Side-chain swaps in a minibinder against a Streptomyces heme peroxidase

The surface this binder covered on the Streptomyces heme peroxidase was mostly loop, rich in arginine and lined with exposed backbone groups. The 67-residue minibinder lay against it with its second and third helices. All structures and changes in binding described here were computed, not measured.

Target sequence: MDEVARVVVGAIGLAVEPRGRRWAHMSLCVLDAVFSINADYDRHTAPTCHRYATWAGLTPYPPATDEQPLSDFVTRVRTAGVEAFSAEVLLNRQRTRAHRGAPRKTEAALGYAEILTSHGVNTLADADALLADTDRLVRVERHLAGIPGHGSGARLAYLWMLVGADDRIKPDRMILRWLQGVLHRPVTASEATRLVKEAATQVGCTPWELDHAIWNAQRKA

Starting binder: NEEIIKERFEEFAKSGNPDELEDGFDDFVYEVEDELGLTSPKEFDKLYDTLFDLLDEHYEEEEEEEQ

Predicted structure:
Amino acid sequence: MDEVARVVVGAIGLAVEPRGRRWAHMSLCVLDAVFSINADYDRHTAPTCHRYATWAGLTPYPPATDEQPLSDFVTRVRTAGVEAFSAEVLLNRQRTRAHRGAPRKTEAALGYAEILTSHGVNTLADADALLADTDRLVRVERHLAGIPGHGSGARLAYLWMLVGADDRIKPDRMILRWLQGVLHRPVTASEATRLVKEAATQVGCTPWELDHAIWNAQRKA
Amino acid sequence: NEEIIKERFEEFAKSGNPDELEDGFDDFVYEVEDELGLTSPKEFDKLYDTLFDLLDEHYEEEEEEEQ
């Protein structure tokens, strides 16, 4: 059995699901990633994102012809102020940590947005171009690592998953670890990209859908 | 509801050291949300802020005792 066939067999044990609706705006991706910190997604995170979308007059899912540049989100939060934006627009004053002096999640979201815009990332297309440029991505990720609530990088991995196009795979430690278990050998990032894309074709899903299923299985293990 | 919230917080505050309280706080807030049957975003946000203020006061009291 060749290696792609082994990956397909390994995927039988995964819950590969069709991709749900993707956020149509970078602002919603950033809000989702930050407000997911220790939060119930359906009860708190997703509704917080929708309250922003409604307030800003955004179509939240594709097709959307009103794509908001992320710099506009930055301007809106700065104009309202973090406290008022949290309390009146988002109805969500949660903090990044439960300790004295921890910032509101809104402040962390603003910080992520300011850094991304400073690197020219305003739209989903800009983010896709960033994900394809390894040296640039390393610099941007290093800058983002200073934001409160960043953690070990799990939030950025989730943000990139939210942003990623259907045909994009970012092979991280979880994907490589899963492939190593299936193939019984170390796997390089280049090999992982090829194997997952080829296996997705045989499974009948998008590369993103297979990547996401592997990611979910590994973060629970 | 205010008496229940304070009572539950006092039990939570006795349940661990400051690091354990920080790690468990969000789960604790969700437990109280469920116990009170809160379904509106405004109700939850008020609960969160109330419990965080109590946690902040608890940390402040511990600092004063250590001085």

Each variant made one swap in the binder and was compared with the reference, meaning the best design up to that point.

The first swap was E22->Y in helix 2, where the glutamate formed a salt bridge with target R97 and rested against A98. It was predicted to be very harmful. The tyrosine lay against target A98 and H99, which apparently could not make up for the lost charge pair.

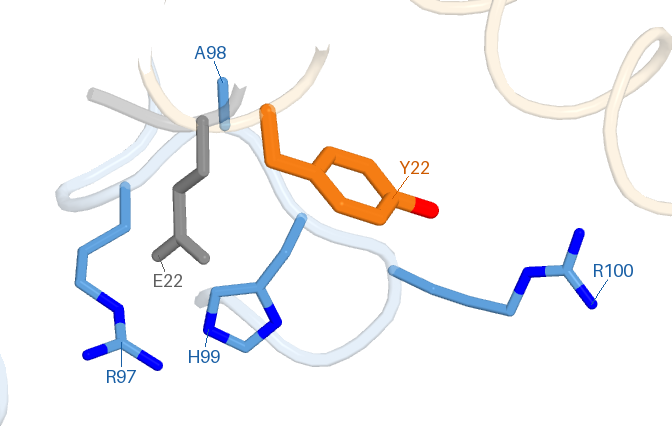
E22->Y near target R97, A98, H99 and R100, with the old side chain gray, the new one orange and target residues blue. Each close-up shows one of several predicted models, with close polar atoms joined by dashes; the description keeps to bonds found in a majority of the models.

F52->R, in helix 3, replaced a ring nestled against target R95, A98 and H99. By the model, this variant was far less likely to bind. It could not be placed reliably on the target, plausibly because a hydrophobic contact had become a positive charge among arginines.

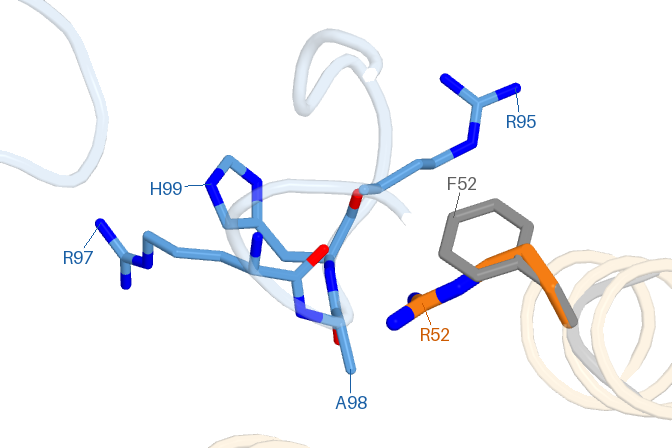
F52->R laid onto the reference pose, with target R95, R97, A98 and H99.

Y30->E changed a helix 2 tyrosine that hydrogen-bonded to the backbone of target N38 and touched A39 and H44. The swap was predicted to be helpful, and the variant became the reference. The glutamate formed a salt bridge with target R43, touched H44 and bonded to the backbone of D40. Pairing with the arginine probably outweighed sitting close to that aspartate's negative charge.

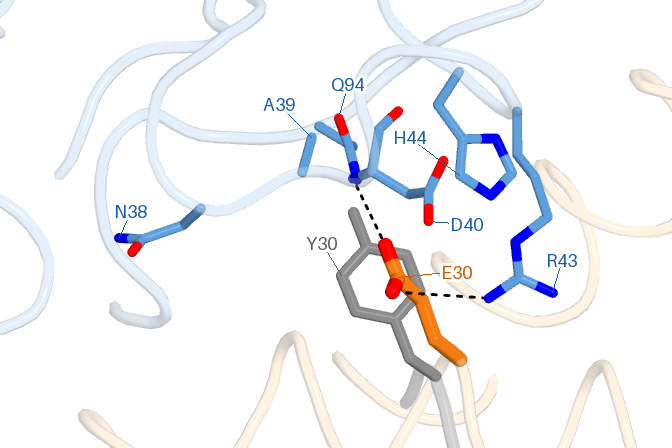
Y30->E with target N38, A39, D40, R43, H44 and Q94.

In helix 3, D45->N altered an aspartate that touched target L91 and held R93 through both a salt bridge and a backbone hydrogen bond. Binding became more likely in the model, so the swap was kept. The asparagine bonded to the backbones of target L91 and R93 and touched N92, although binder K42 lost contact with target L91, and binder F52 with target R100. An amide can donate hydrogen bonds where a carboxylate cannot, which may have suited this exposed backbone.

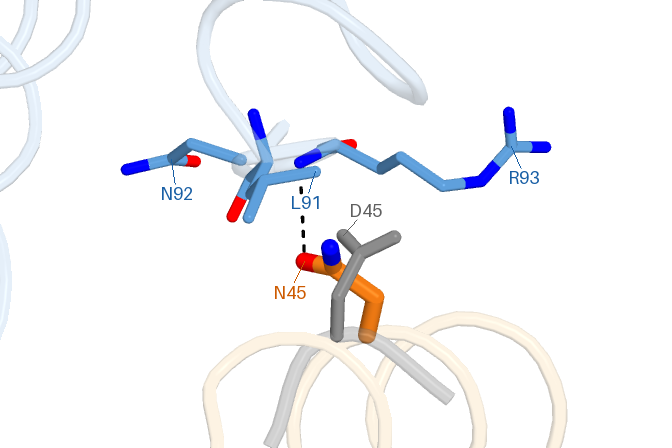
D45->N beside target L91, N92 and R93.

D26->S shortened a helix 2 residue resting on target N38. It was predicted to be harmful and was dropped. Serine added a hydrogen bond to that residue's backbone, but binder E33 lost its bond to target H44, a possible source of the cost.

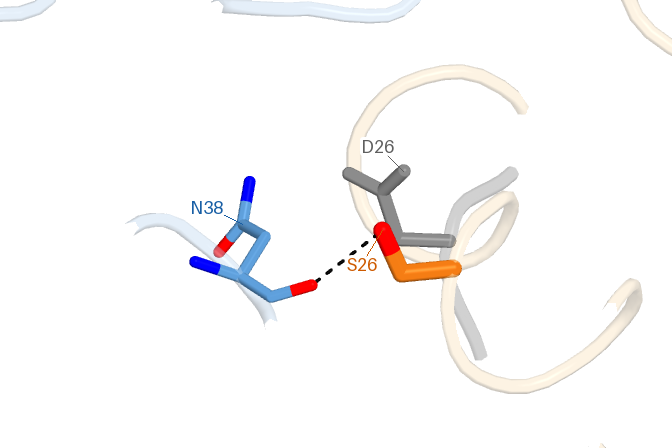
D26->S beside target N38.

F12->W enlarged a helix 1 ring that had no lasting contact with the target. The model found it harmless, and the reference stayed. Tryptophan likewise made no steady contact, presumably explaining the lack of effect.

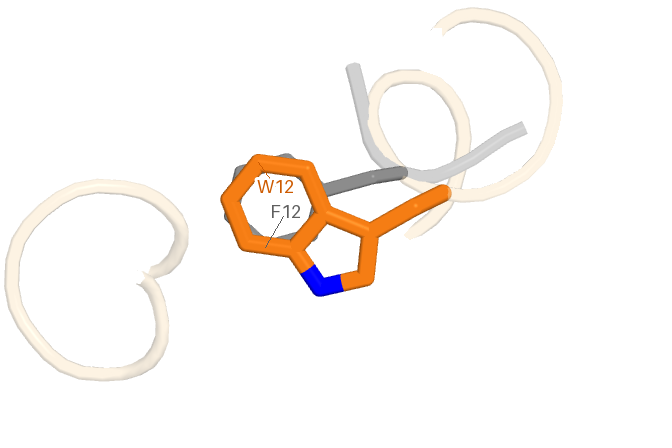
F12->W, with no target residue close enough to draw.

Y48->W replaced a helix 3 tyrosine that lay against target Q94 and hydrogen-bonded to the backbone of R95. Predicted binding became much less likely. Tryptophan touched target H44 and Q94 but lacked the backbone bond. Neighboring contacts also rearranged, and binder D56 lost its salt bridge with target R100. Both the missing hydroxyl and the extra bulk may have mattered.

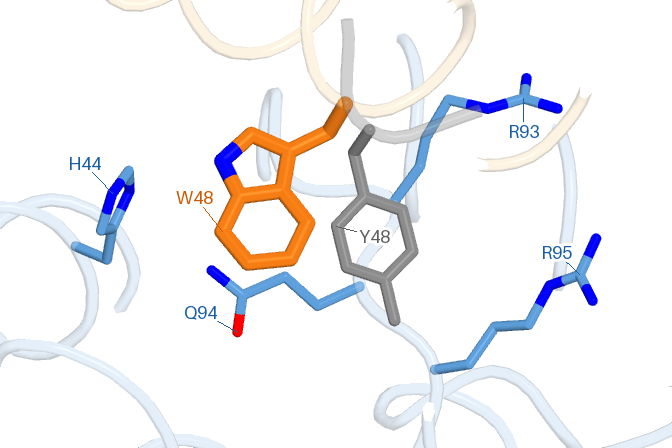
Y48->W among target H44, R93, Q94 and R95.

E63->D trimmed a helix 3 glutamate that only grazed target R100. This was predicted to be harmless but was not kept. Aspartate had no steady target contact, suggesting that the fleeting one had contributed little.

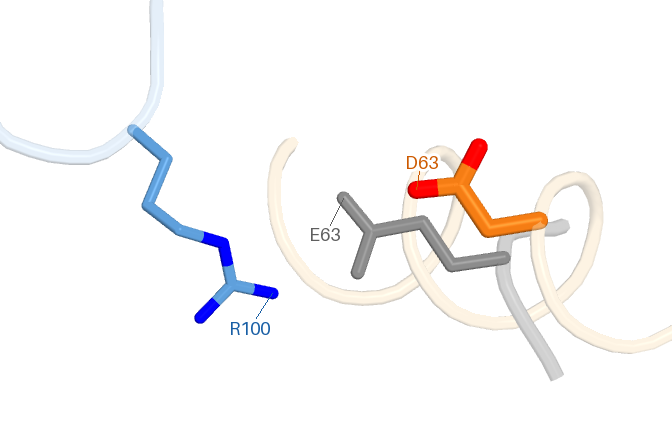
E63->D near target R100.

E33->Y, in helix 2, replaced a glutamate that formed a salt bridge with target R43 and a hydrogen bond with H44. The variant was more likely to bind, by the model, and became the reference. Tyrosine lay against target R43. Binder E30, paired with that arginine, now bonded to target H44 and left D40, giving up both the backbone bond and the like-charge contact there. The gain may have come partly from letting one glutamate settle where two had competed.

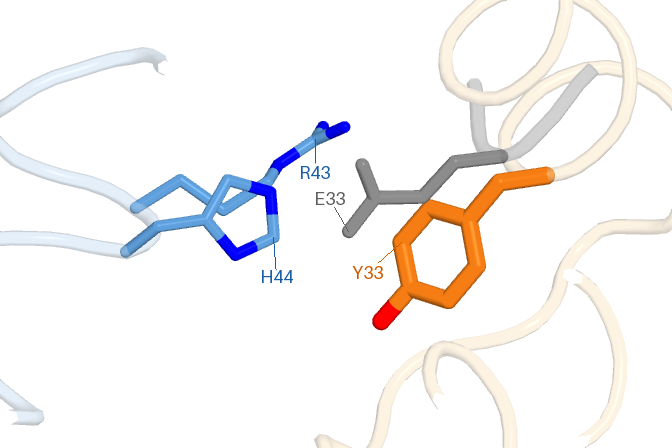
E33->Y with target R43 and H44.

K14->A removed a helix 1 lysine with no regular partner on the target. Predicted binding was essentially unchanged, and the reference stood. Alanine found no partner either, and binder E60 lost its contact with target R100 at no evident cost.

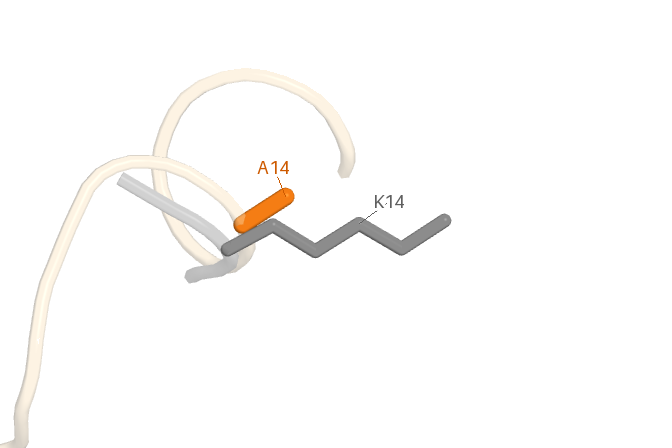
K14->A, with no target residue within drawing range.

D26->S was then tried on the updated reference, where the aspartate still rested on target N38. This time it was predicted to be harmless, though it was not adopted. Serine made the same backbone bond as before. With binder E33 already replaced, its bond to target H44 was no longer there to lose, which could explain the difference.

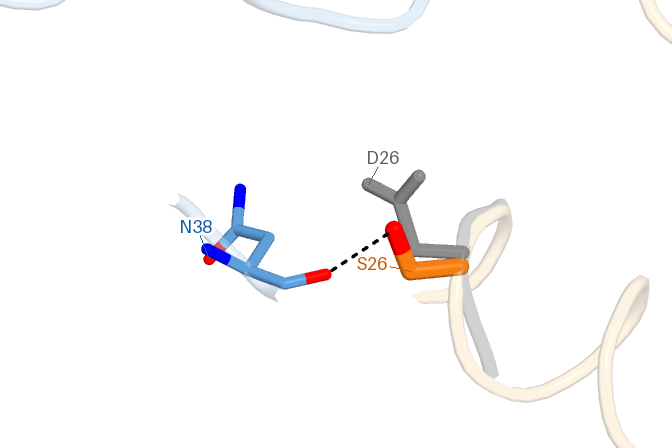
D26->S in the Y33 background, beside target N38.

F52->I put a branched aliphatic side chain in place of the ring against target R95, A98 and H99. The variant was about as likely to bind in the model, so phenylalanine stayed. Isoleucine touched target A98, H99 and R100. Binder D53 and D56 gained polar contacts with that arginine, while binder L55 and E60 lost their target contacts. Set beside the arginine result, this suggested that hydrophobicity mattered more here than aromaticity.

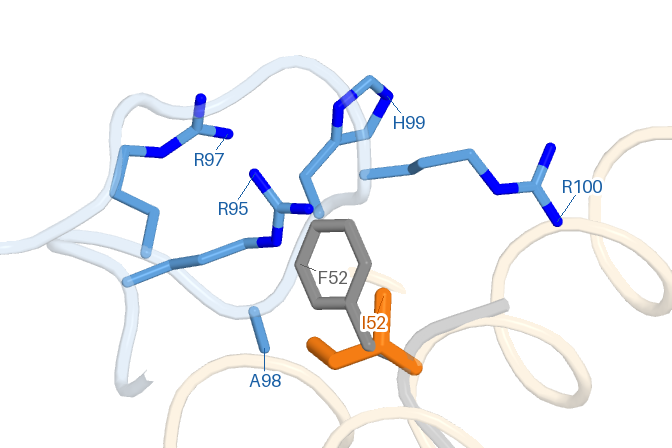
F52->I with target R95, R97, A98, H99 and R100.

E22->Y was also repeated, with the glutamate now touching target R97 and A98 and still forming its salt bridge. The swap was predicted to be harmful, though less severely than before. Tyrosine again lay on target A98 and H99, and binder L55 lost contact with that alanine. The missing charge pair was the likely cause in both backgrounds.

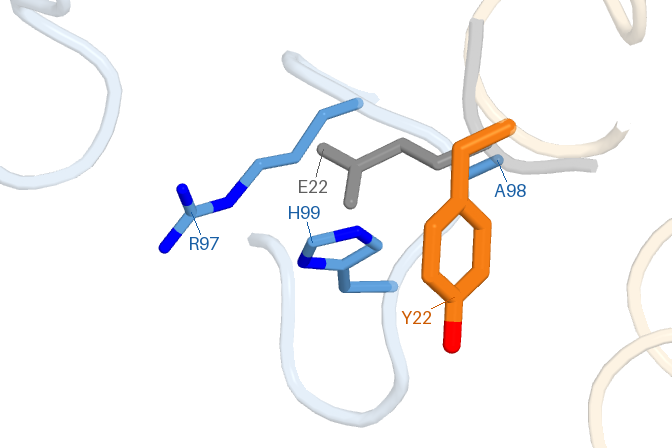
E22->Y near target R97, A98 and H99.

F44->N exchanged a helix 3 ring seated against target H44 and Q94 for a small amide. The model judged it very harmful. No dependable bound arrangement emerged, so the loss of an important packing surface could only be inferred.

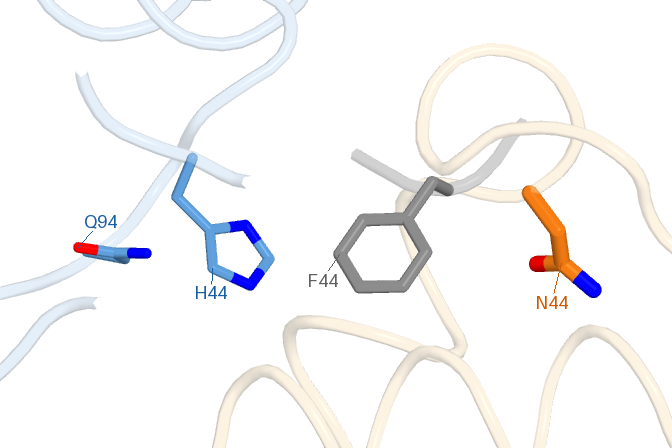
F44->N laid onto the reference pose, with target H44 and Q94.

Y59->R changed a helix 3 tyrosine that by then only brushed target A98 and R100. It was predicted to make no real difference and was not carried forward. Arginine bonded to the backbone of target A98 and touched H99. Those gains were perhaps offset as binder E22 and L55 lost packing against target R97 and A98, respectively.

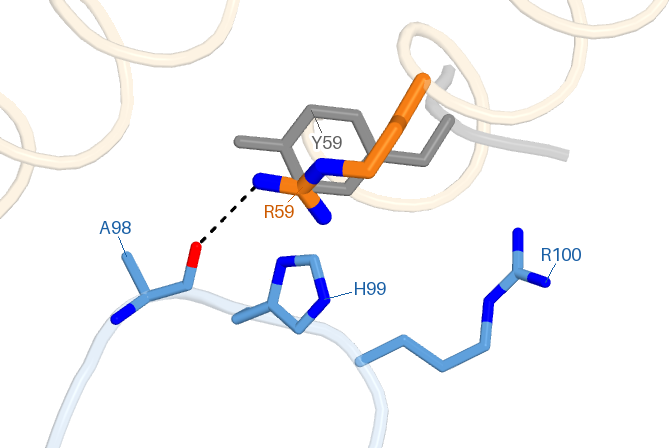
Y59->R near target A98, H99 and R100.

The best design carried Y30->E, D45->N and E33->Y. By the model, it was far more likely to bind than the start, and its interface was confidently predicted.

Final binder: NEEIIKERFEEFAKSGNPDELEDGFDDFVEEVYDELGLTSPKEFNKLYDTLFDLLDEHYEEEEEEEQ

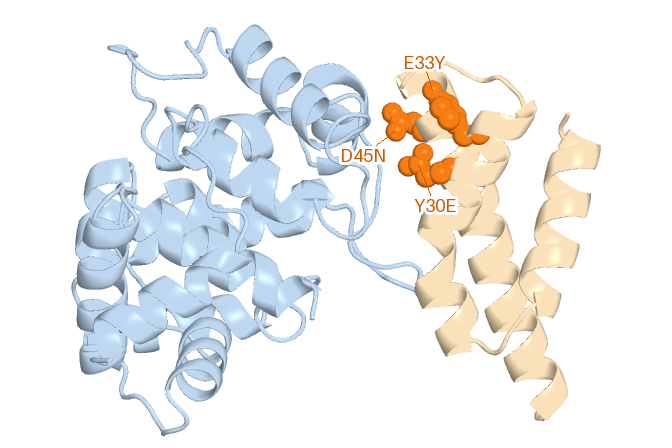
The whole final complex, with the target pale blue, the binder pale orange and the side chains changed by Y30->E, E33->Y and D45->N as orange spheres.

Overall, the predictions favored a binder that packed through helix 3, with phenylalanine at 44, a hydrophobic residue such as phenylalanine or isoleucine at 52, and tyrosine at 48 to reach the backbone of target R95. Around that center they favored glutamates at 22 and 30, facing target R97 and R43. Binder D34, D49 and D56 also paired with arginines but were never varied. An acid was not always preferred beside an arginine, since a backbone-bonding asparagine did better at 45 and a tyrosine at 33. The changes to avoid, by the model, were arginine at 52, a small polar residue at 44, tryptophan at 48 and trading the salt bridge at 22 for a ring.